Student: The target is a gamma-glutamylcyclotransferase AIG2-like domain-containing protein from Actinomycetes.

Target sequence: MEHLFSYGTLRLASVQRGTFGAELPTRDDALPGFRLGMLTITDPHVIALSGSDQHPILEATDDPTDRVAGSVLDLTPEQLAAADAYEVADYVRVAVTLASGTPAWVYVAAR

Starting binder: NETPLEREAREFLIEFFFENPQDDQQRAFEAGLAAFAAKKGGTLSAEERRVAIRTIRFLISVLFQ

A model of the two together, with the target as the first chain:
């Protein structure tokens, strides 16, 4: 099994069903060494819809006491490949160690 | 560079959520996907489905942050 950390919409049962065809085993965990920063949205239609020009984004920090709460999803290798296909092209998958000690994947912004 | 399909999905779904506010992330995801499928004739190709899901996930993340 592959472990994928998500703080976002992959935690939702409807998104899991839409993406993978099934709800996935999930459990709470946290990602140390990261915080939720902000990315400025430039599309005026998105800003008008959301009422905000800000969008949360994972940012690595130098402080291991920083952490982001989220969930670990247990995936087959085939389901992990499917998750990659559904991410915005601007994200890459990187290896991390979660607060529980679990080695996992997380999507971060590509440089 | 956004493909024509990506632009179509983004423009449609932004207007859909403007006109059909949702109070729940799960309902928003289901409603957006169903609406785009209806726009495309009832069934989405694999590529259309991937583009729709990516677009809806982004829009929900900004709407319910």
């Amino acid at each position: 099994m592959e472990h994928l950390f998500s703080y976002g919409t992959l935690r939702l049962a409807s998104v899991q069903r839409g993406t993978f065809g099934a709800e996935l085993p999930t459990r709470d965990d946290a990602l140390p060494g990261f915080r939720l920063g902000m990315l400025t949205i430039t599309d005026p239609h998105v800003i008008a819809l959301s009422g905000s020009d800000q969008h949360p984004i994972l940012e690595a920090t130098d402080d291991p006491t920083d952490r982001v709460a989220g969930s670990v999803l247990d995936l087959t290798p085939e389901q992990l490949a499917a998750a990659d296909a559904y991410e915005v092209a601007d994200y890459v998958r990187v290896a991390v160690t979660l607060a529980s000690g679990t080695p996992a994947w997380v999507y971060v912004a590509a440089r | 560079n956004e493909t024509p399909l990506e632009r179509e999905a983004r423009e449609f779904l932004i207007e859909f959520f403007f006109e059909n506010p949702q109070d729940d992330q799960q309902r928003a995801f289901e409603a957006g996907l169903a609406a785009f499928a209806a726009k495309k004739g009832g069934t989405l190709s694999a590529e259309e489905r991937r583009v729709a899901i990516r677009t809806i996930r982004f829009l929900i993340s900004v709407l319910f942050q």

All structures and binding outcomes here are computed predictions, with nothing measured. What happens on changing the binder's Ile14 to Met and Phe29 to Tyr?

Tutor: Predicted binding is much weaker. Ile14 originally rests against target His45 and Leu49, and Phe29 against target Ser14, Val15 and Gly18. A more flexible chain and an added hydroxyl may fit poorly there, but this design has no reliable bound structure to inspect.

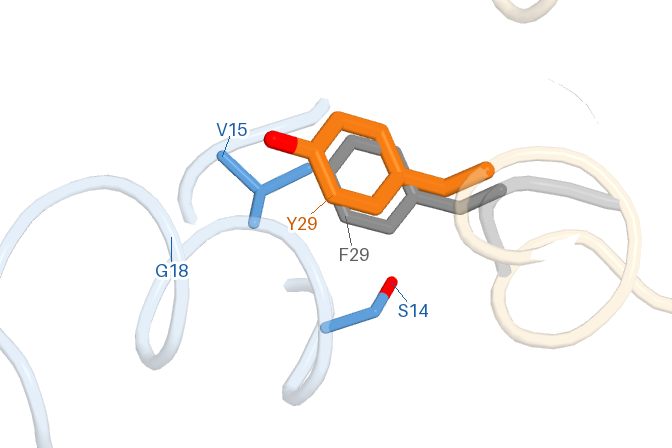
Binder Phe29 to Tyr, with the old side chain gray, the new one orange, and target Ser14, Val15 and Gly18 blue. Here and below, any dashes link polar atoms that lie close in one sampled model; only those that persist from model to model count as bonds in the text.

Student: What about Gln25 to Ile with Val62 to Thr?

Tutor: The predicted effect is strongly negative. Gln25 normally touches target Leu12, while Val62 nestles among target Ile41, Ser50 and His55. Threonine may be too polar for that niche, though the new contacts are uncertain.

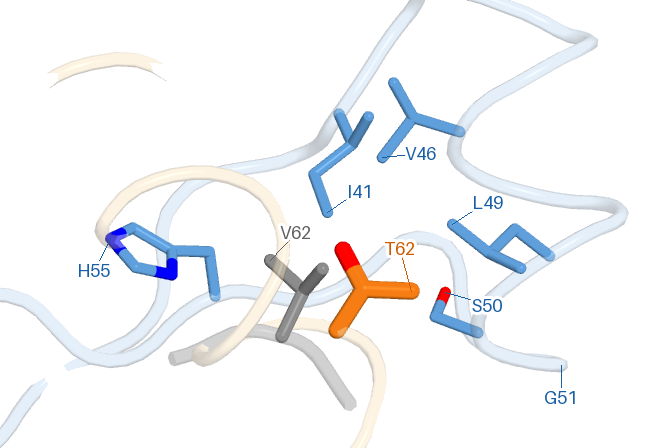
Val62 to Thr, overlaid on the earlier pose near target Ile41, Ser50 and His55.

Student: And Ile14 to Met with Ser61 to Leu?

Tutor: This is predicted to destabilize the complex greatly, leaving no dependable pose. Ser61 only grazes target His55, so leucine might crowd it. Met14 appears in both this pair and an earlier poor one, making it suspect too.

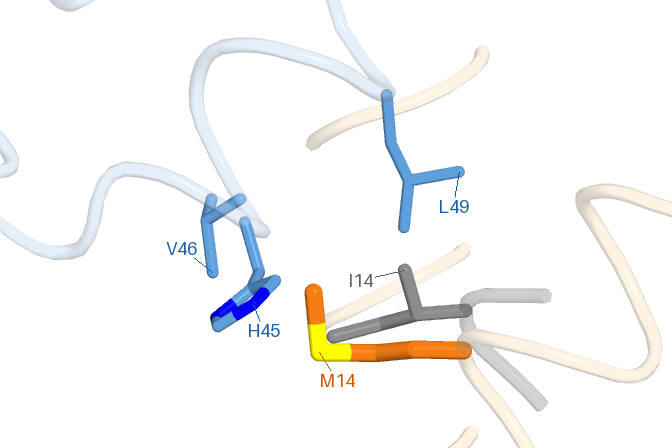
Ile14 to Met beside target His45, Val46 and Leu49.

Student: How do Phe17 to Val and Arg50 to Pro fare?

Tutor: Predicted binding is far weaker, and the binder's placement is unclear. Valine may fall short of target Leu49, which Phe17 reaches. Proline may distort the binder's third helix where Arg50 meets target Ala85 and Tyr86.

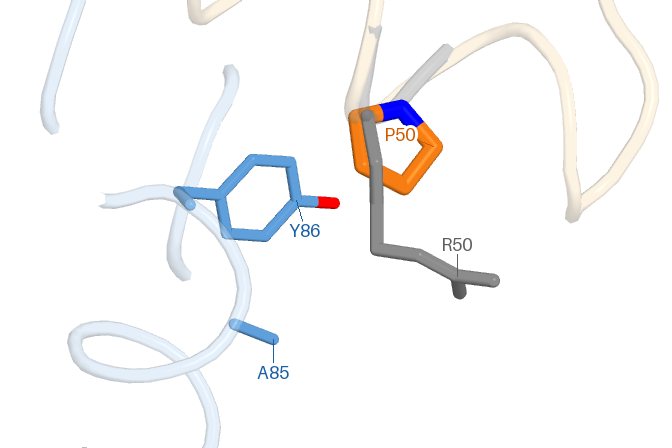
Arg50 to Pro, overlaid on the earlier pose near target Ala85 and Tyr86.

Student: What about Phe17 to Ala and Arg49 to Lys?

Tutor: The predicted effect is negative. Alanine removes the ring lying against target Leu49. Lysine could in principle keep Arg49's hydrogen bond to the target's Gly18 backbone, but the model is too uncertain to tell.

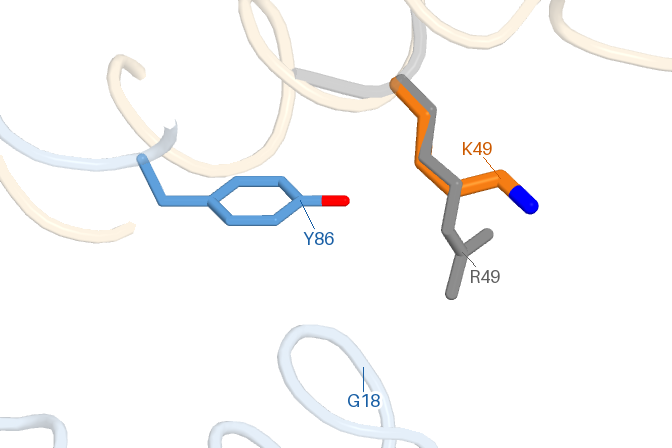
Arg49 to Lys, overlaid on the earlier pose near target Gly18 and Tyr86.

Student: And Phe18 to Ala with Glu30 to Phe?

Tutor: Predicted binding weakens sharply, with no trustworthy arrangement. Phe18 originally leans on target Leu49, while Glu30 touches target Ser14 and forms a salt bridge with target Arg17. Phenylalanine cannot supply that charge, which may contribute.

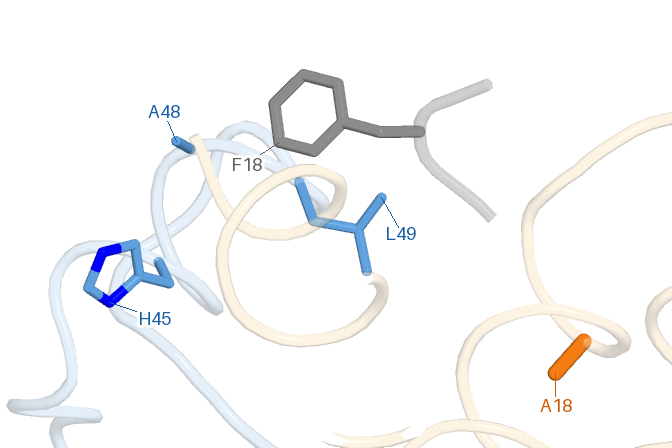
Phe18 to Ala, overlaid on the earlier pose near target His45 and Leu49.

Student: What do Phe18 to Lys and Gln65 to Pro do?

Tutor: They are predicted to destabilize the complex severely. The binder's terminal Gln65 hydrogen-bonds to the target's Gln54 backbone and touches target Pro56. Proline cannot donate a hydrogen bond, a possible cause, although the new geometry is unresolved.

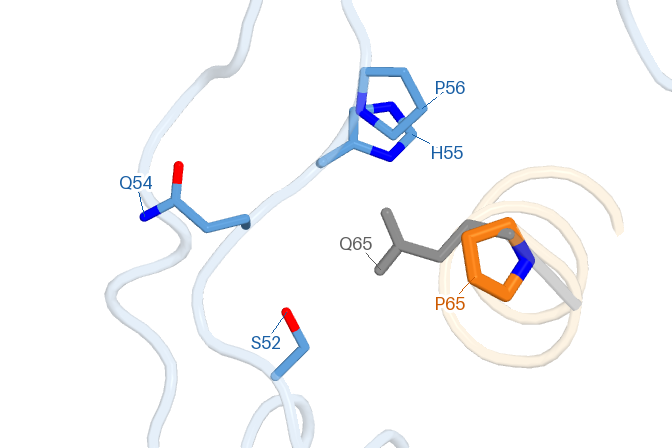
Gln65 to Pro, overlaid on the earlier pose near target Gln54 and Pro56.

Student: How about Arg49 to Gly and Arg54 to Pro?

Tutor: The predicted effect is again strongly negative. These arginines hydrogen-bond to the target backbone at Gly18 and Ala85, respectively. No clear pose emerges, plausibly because both replacements remove bonding groups and disfavor a helix.

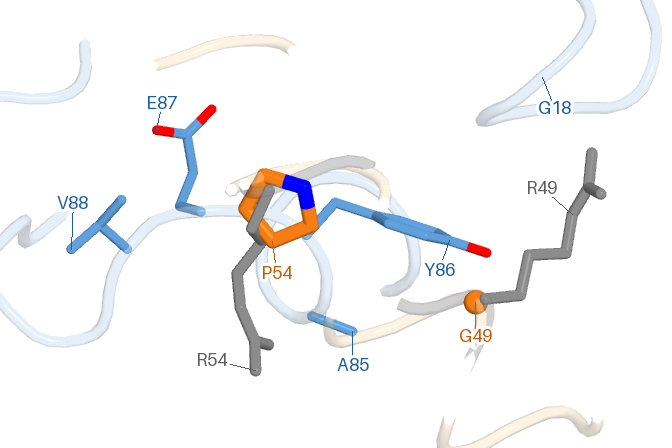
Arg49 to Gly and Arg54 to Pro, overlaid on the earlier pose near target Gly18 and Ala85.

Student: And Ile14 to Ser with Phe29 to Leu?

Tutor: Predicted binding is much weaker, with the new contacts unknown. Serine offers little nonpolar surface to target His45 and Leu49, and leucine may cover target Ser14 and Val15 less well than a ring. The starting design remains the running best.

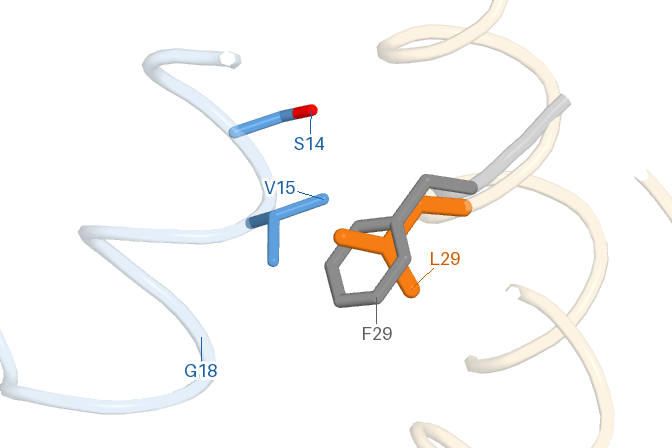
Phe29 to Leu, overlaid on the earlier pose near target Ser14, Val15 and Gly18.

Student: What about Phe18 to Lys and Val62 to Ile?

Tutor: Predicted binding is about the same, so neither is kept. Lys18 hardly reaches target Leu49, while Ile62 retains valine's partners and adds target Val46. Binder Leu63 gains target Ser50, and binder Gln65 loses target Pro56. These shifts may offset each other.

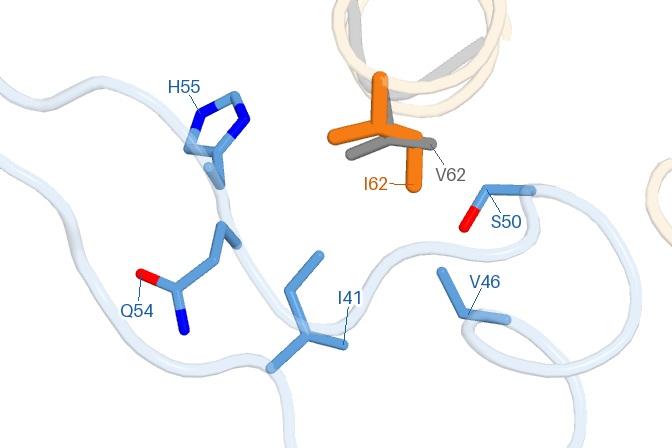
Val62 to Ile among target Ile41, Val46, Ser50 and His55.

Student: And Phe18 to Arg with Gln26 to Asp?

Tutor: This is predicted to stabilize the complex greatly, and becomes the running best. Arg18 only brushes target Leu49, and binder Gln65 loses target Pro56. Like glutamine, Asp26 touches target Leu12 and hydrogen-bonds to the target's Ala13 and Ser14 backbone and Ser14 side chain, so the contacts alone do not explain the gain. Those bonds lie at the start of a target helix, where exposed backbone NH groups may suit a short, negative side chain. Still, neither replacement is isolated.

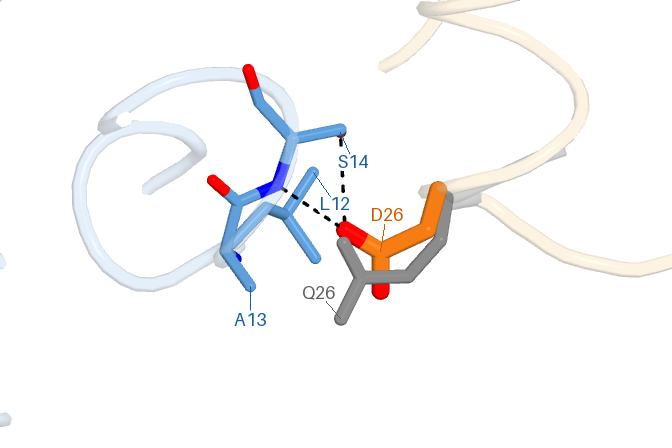
Gln26 to Asp beside target Leu12, Ala13 and Ser14.

Student: From there, what do Arg49 to Lys and Leu63 to Met do?

Tutor: Predicted binding is stronger, and both join the running best. Lys49 keeps the hydrogen bond to the target's Gly18 backbone, and Met63 still rests on target Leu49. With the partners unchanged, the reason is unclear.

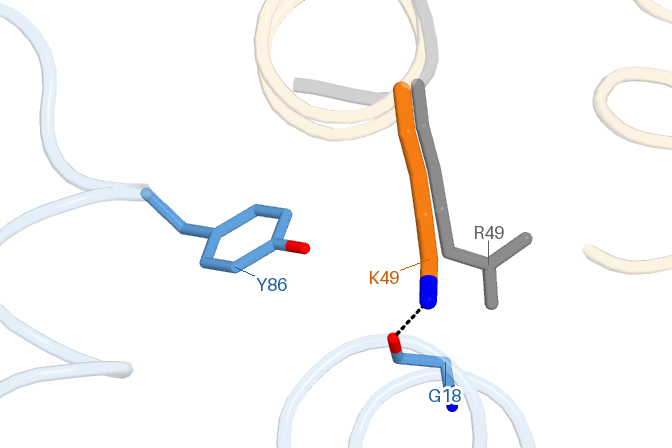
Arg49 to Lys near target Gly18 and Tyr86.

Student: How about Gln25 to Tyr and Phe58 to Gly?

Tutor: The predicted effect is strongly negative, with no reliable pose. Glycine removes the ring covering target Val46 and His55 and may loosen the binder's third helix. Tyrosine might also crowd target Leu12.

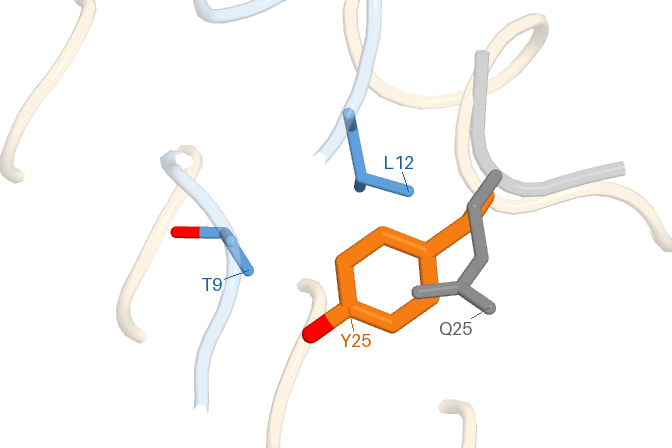
Gln25 to Tyr near target Thr9 and Leu12.

Student: And Val62 to Leu with Gln65 to Asn?

Tutor: They are predicted to destabilize the complex. Leu62 keeps target His55 but loses target Ile41 and Ser50, suggesting that shape matters here as well as hydrophobicity. The shorter Asn65 loses the bond to target Gln54, and binder Phe58 trades target Val46 for Ile41.

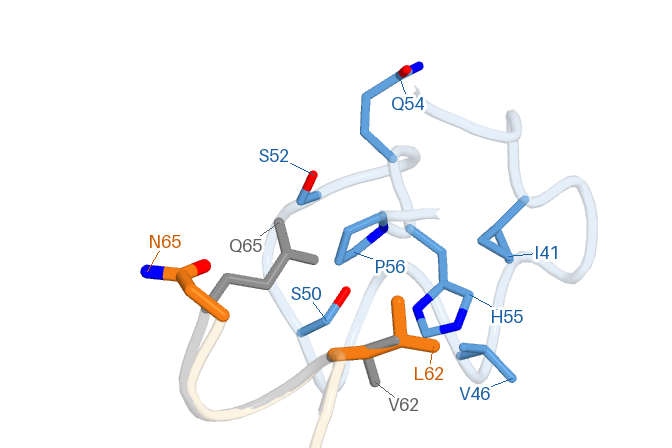
Val62 to Leu and Gln65 to Asn near target Ile41, Gln54, His55 and Pro56.

Student: What about Glu30 to Asp and Val62 to Ile?

Tutor: The predicted effect is neutral, and the running best stands. Asp30 preserves the salt bridge to target Arg17 but no longer touches target Ser14. Ile62 again adds target Val46, while binder Phe58 loses target His55. Isoleucine may be tolerated because it branches near the backbone, as valine does.

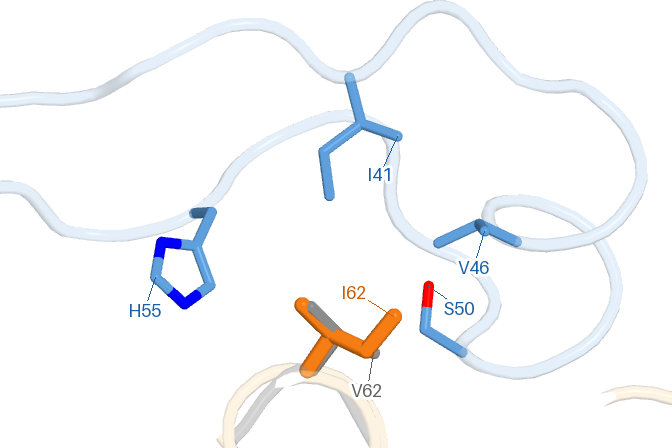
Val62 to Ile beside target Ile41, Val46, Ser50 and His55.

Student: How do Arg10 to Glu and Asp26 to Glu fare?

Tutor: Predicted binding is far weaker. Arg10's salt bridge with target Asp43 gives way to two neighboring negative charges, which probably repel. Glu26 keeps the hydrogen bonds but packs against target Ala13 instead of Ser14, so its extra length may also matter.

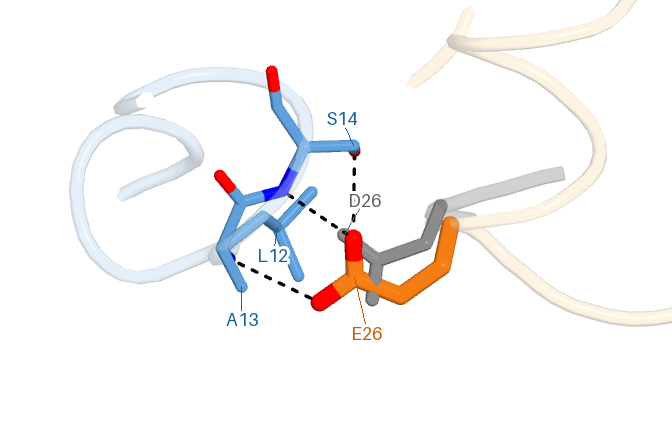
Asp26 to Glu beside target Leu12, Ala13 and Ser14.

Student: And Asp26 to Ala with Ile53 to Tyr?

Tutor: This is predicted to destabilize the complex greatly, and the pose becomes uncertain. Alanine lacks the carboxylate that can bond to target Ala13 and Ser14. Tyrosine may be too bulky where Ile53 fits against target Gly18 and Tyr86.

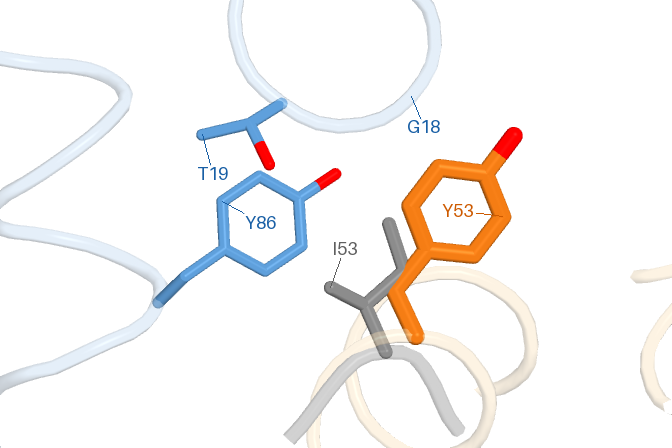
Ile53 to Tyr near target Gly18, Thr19 and Tyr86.

Student: What about Gly32 to Ala and Arg50 to Val?

Tutor: The predicted effect is positive, making this the running best. Val50 keeps target Tyr86 but gives up target Ala85, and binder Arg54 gains a hydrogen bond to the target's Tyr86 backbone. Neither Gly32 nor Ala32 makes lasting contact with the target, though alanine may steady the binder's second helix. Either replacement could be responsible.

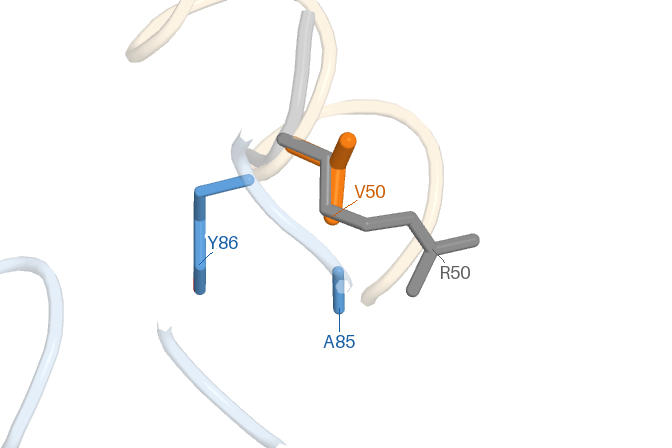
Arg50 to Val beside target Ala85 and Tyr86.

Student: And Lys49 to Val with Val62 to His?

Tutor: Predicted binding is much weaker. Val49 loses the bond to target Gly18. His62 forms hydrogen bonds with target Ser50 and the target backbone at Val46, Ser52 and Gln54, but stops packing against target Ile41 and His55. Elsewhere, binder Arg54 and Arg57 gain polar contacts, while binder Val50 loses target Tyr86. The added bonds may not repay the lost packing and the cost of burying polar groups.

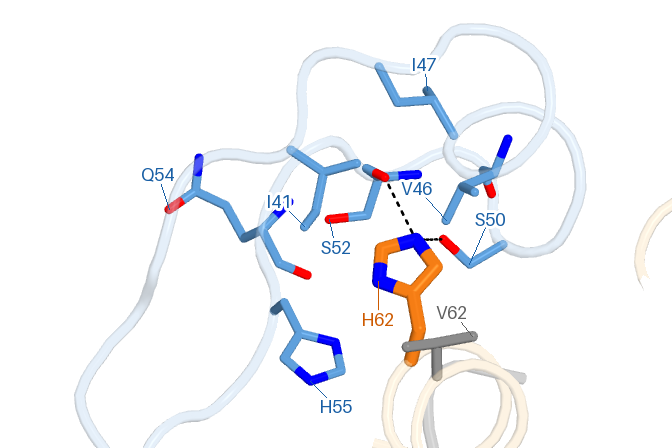
Val62 to His among target Ile41, Val46, Ser50, Ser52, Gln54 and His55.

Student: Which design is best overall?

Tutor: The one combining Phe18 to Arg, Gln26 to Asp, Gly32 to Ala, Arg49 to Lys, Arg50 to Val and Leu63 to Met. Its predicted binding is far stronger than the starting design's, and its interface is modelled with confidence.

Its sequence: NETPLEREAREFLIEFFRENPQDDQDRAFEAALAAFAAKKGGTLSAEEKVVAIRTIRFLISVMFQ

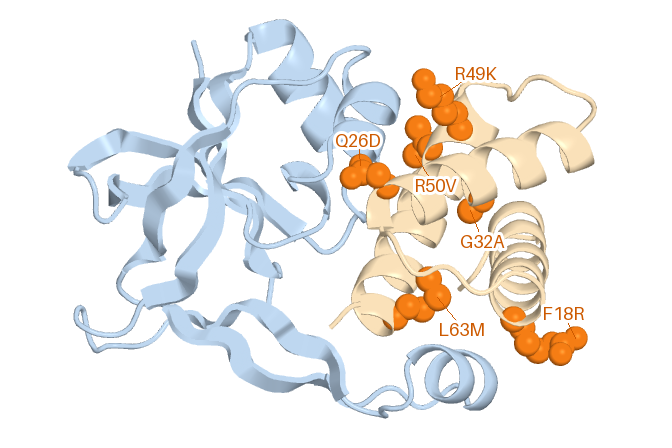
The whole final complex, with the target pale blue, the binder pale orange, and side chains that differ from the start as orange spheres.

Student: What does this target want from a binder?

Tutor: The predictions favor nonpolar packing surrounded by well-placed polar groups, though paired replacements make individual preferences tentative. Binder Ile14, Phe17 and Met63 cover target Leu49, Phe29 lies on target Ser14 and Val15, and Val50 and Ile53 meet target Tyr86. Near target Val46 and His55, the models prefer a ring at binder position 58 and valine or isoleucine at 62. Binder position 18 can do without its ring.

For polar contacts, they favor binder Asp26 at the start of the target helix, Arg10 facing target Asp43, an acid at position 30 facing target Arg17, and lysine or arginine at 49 reaching target Gly18. Binder Arg54 and Gln65 bond to the target backbone, and Arg57, never varied, pairs with target Glu87.

The predictions argue against putting proline or glycine in the binder's third helix, shrinking its main nonpolar side chains, adding bulk at position 53, making position 62 polar, or placing a negative charge beside target Asp43.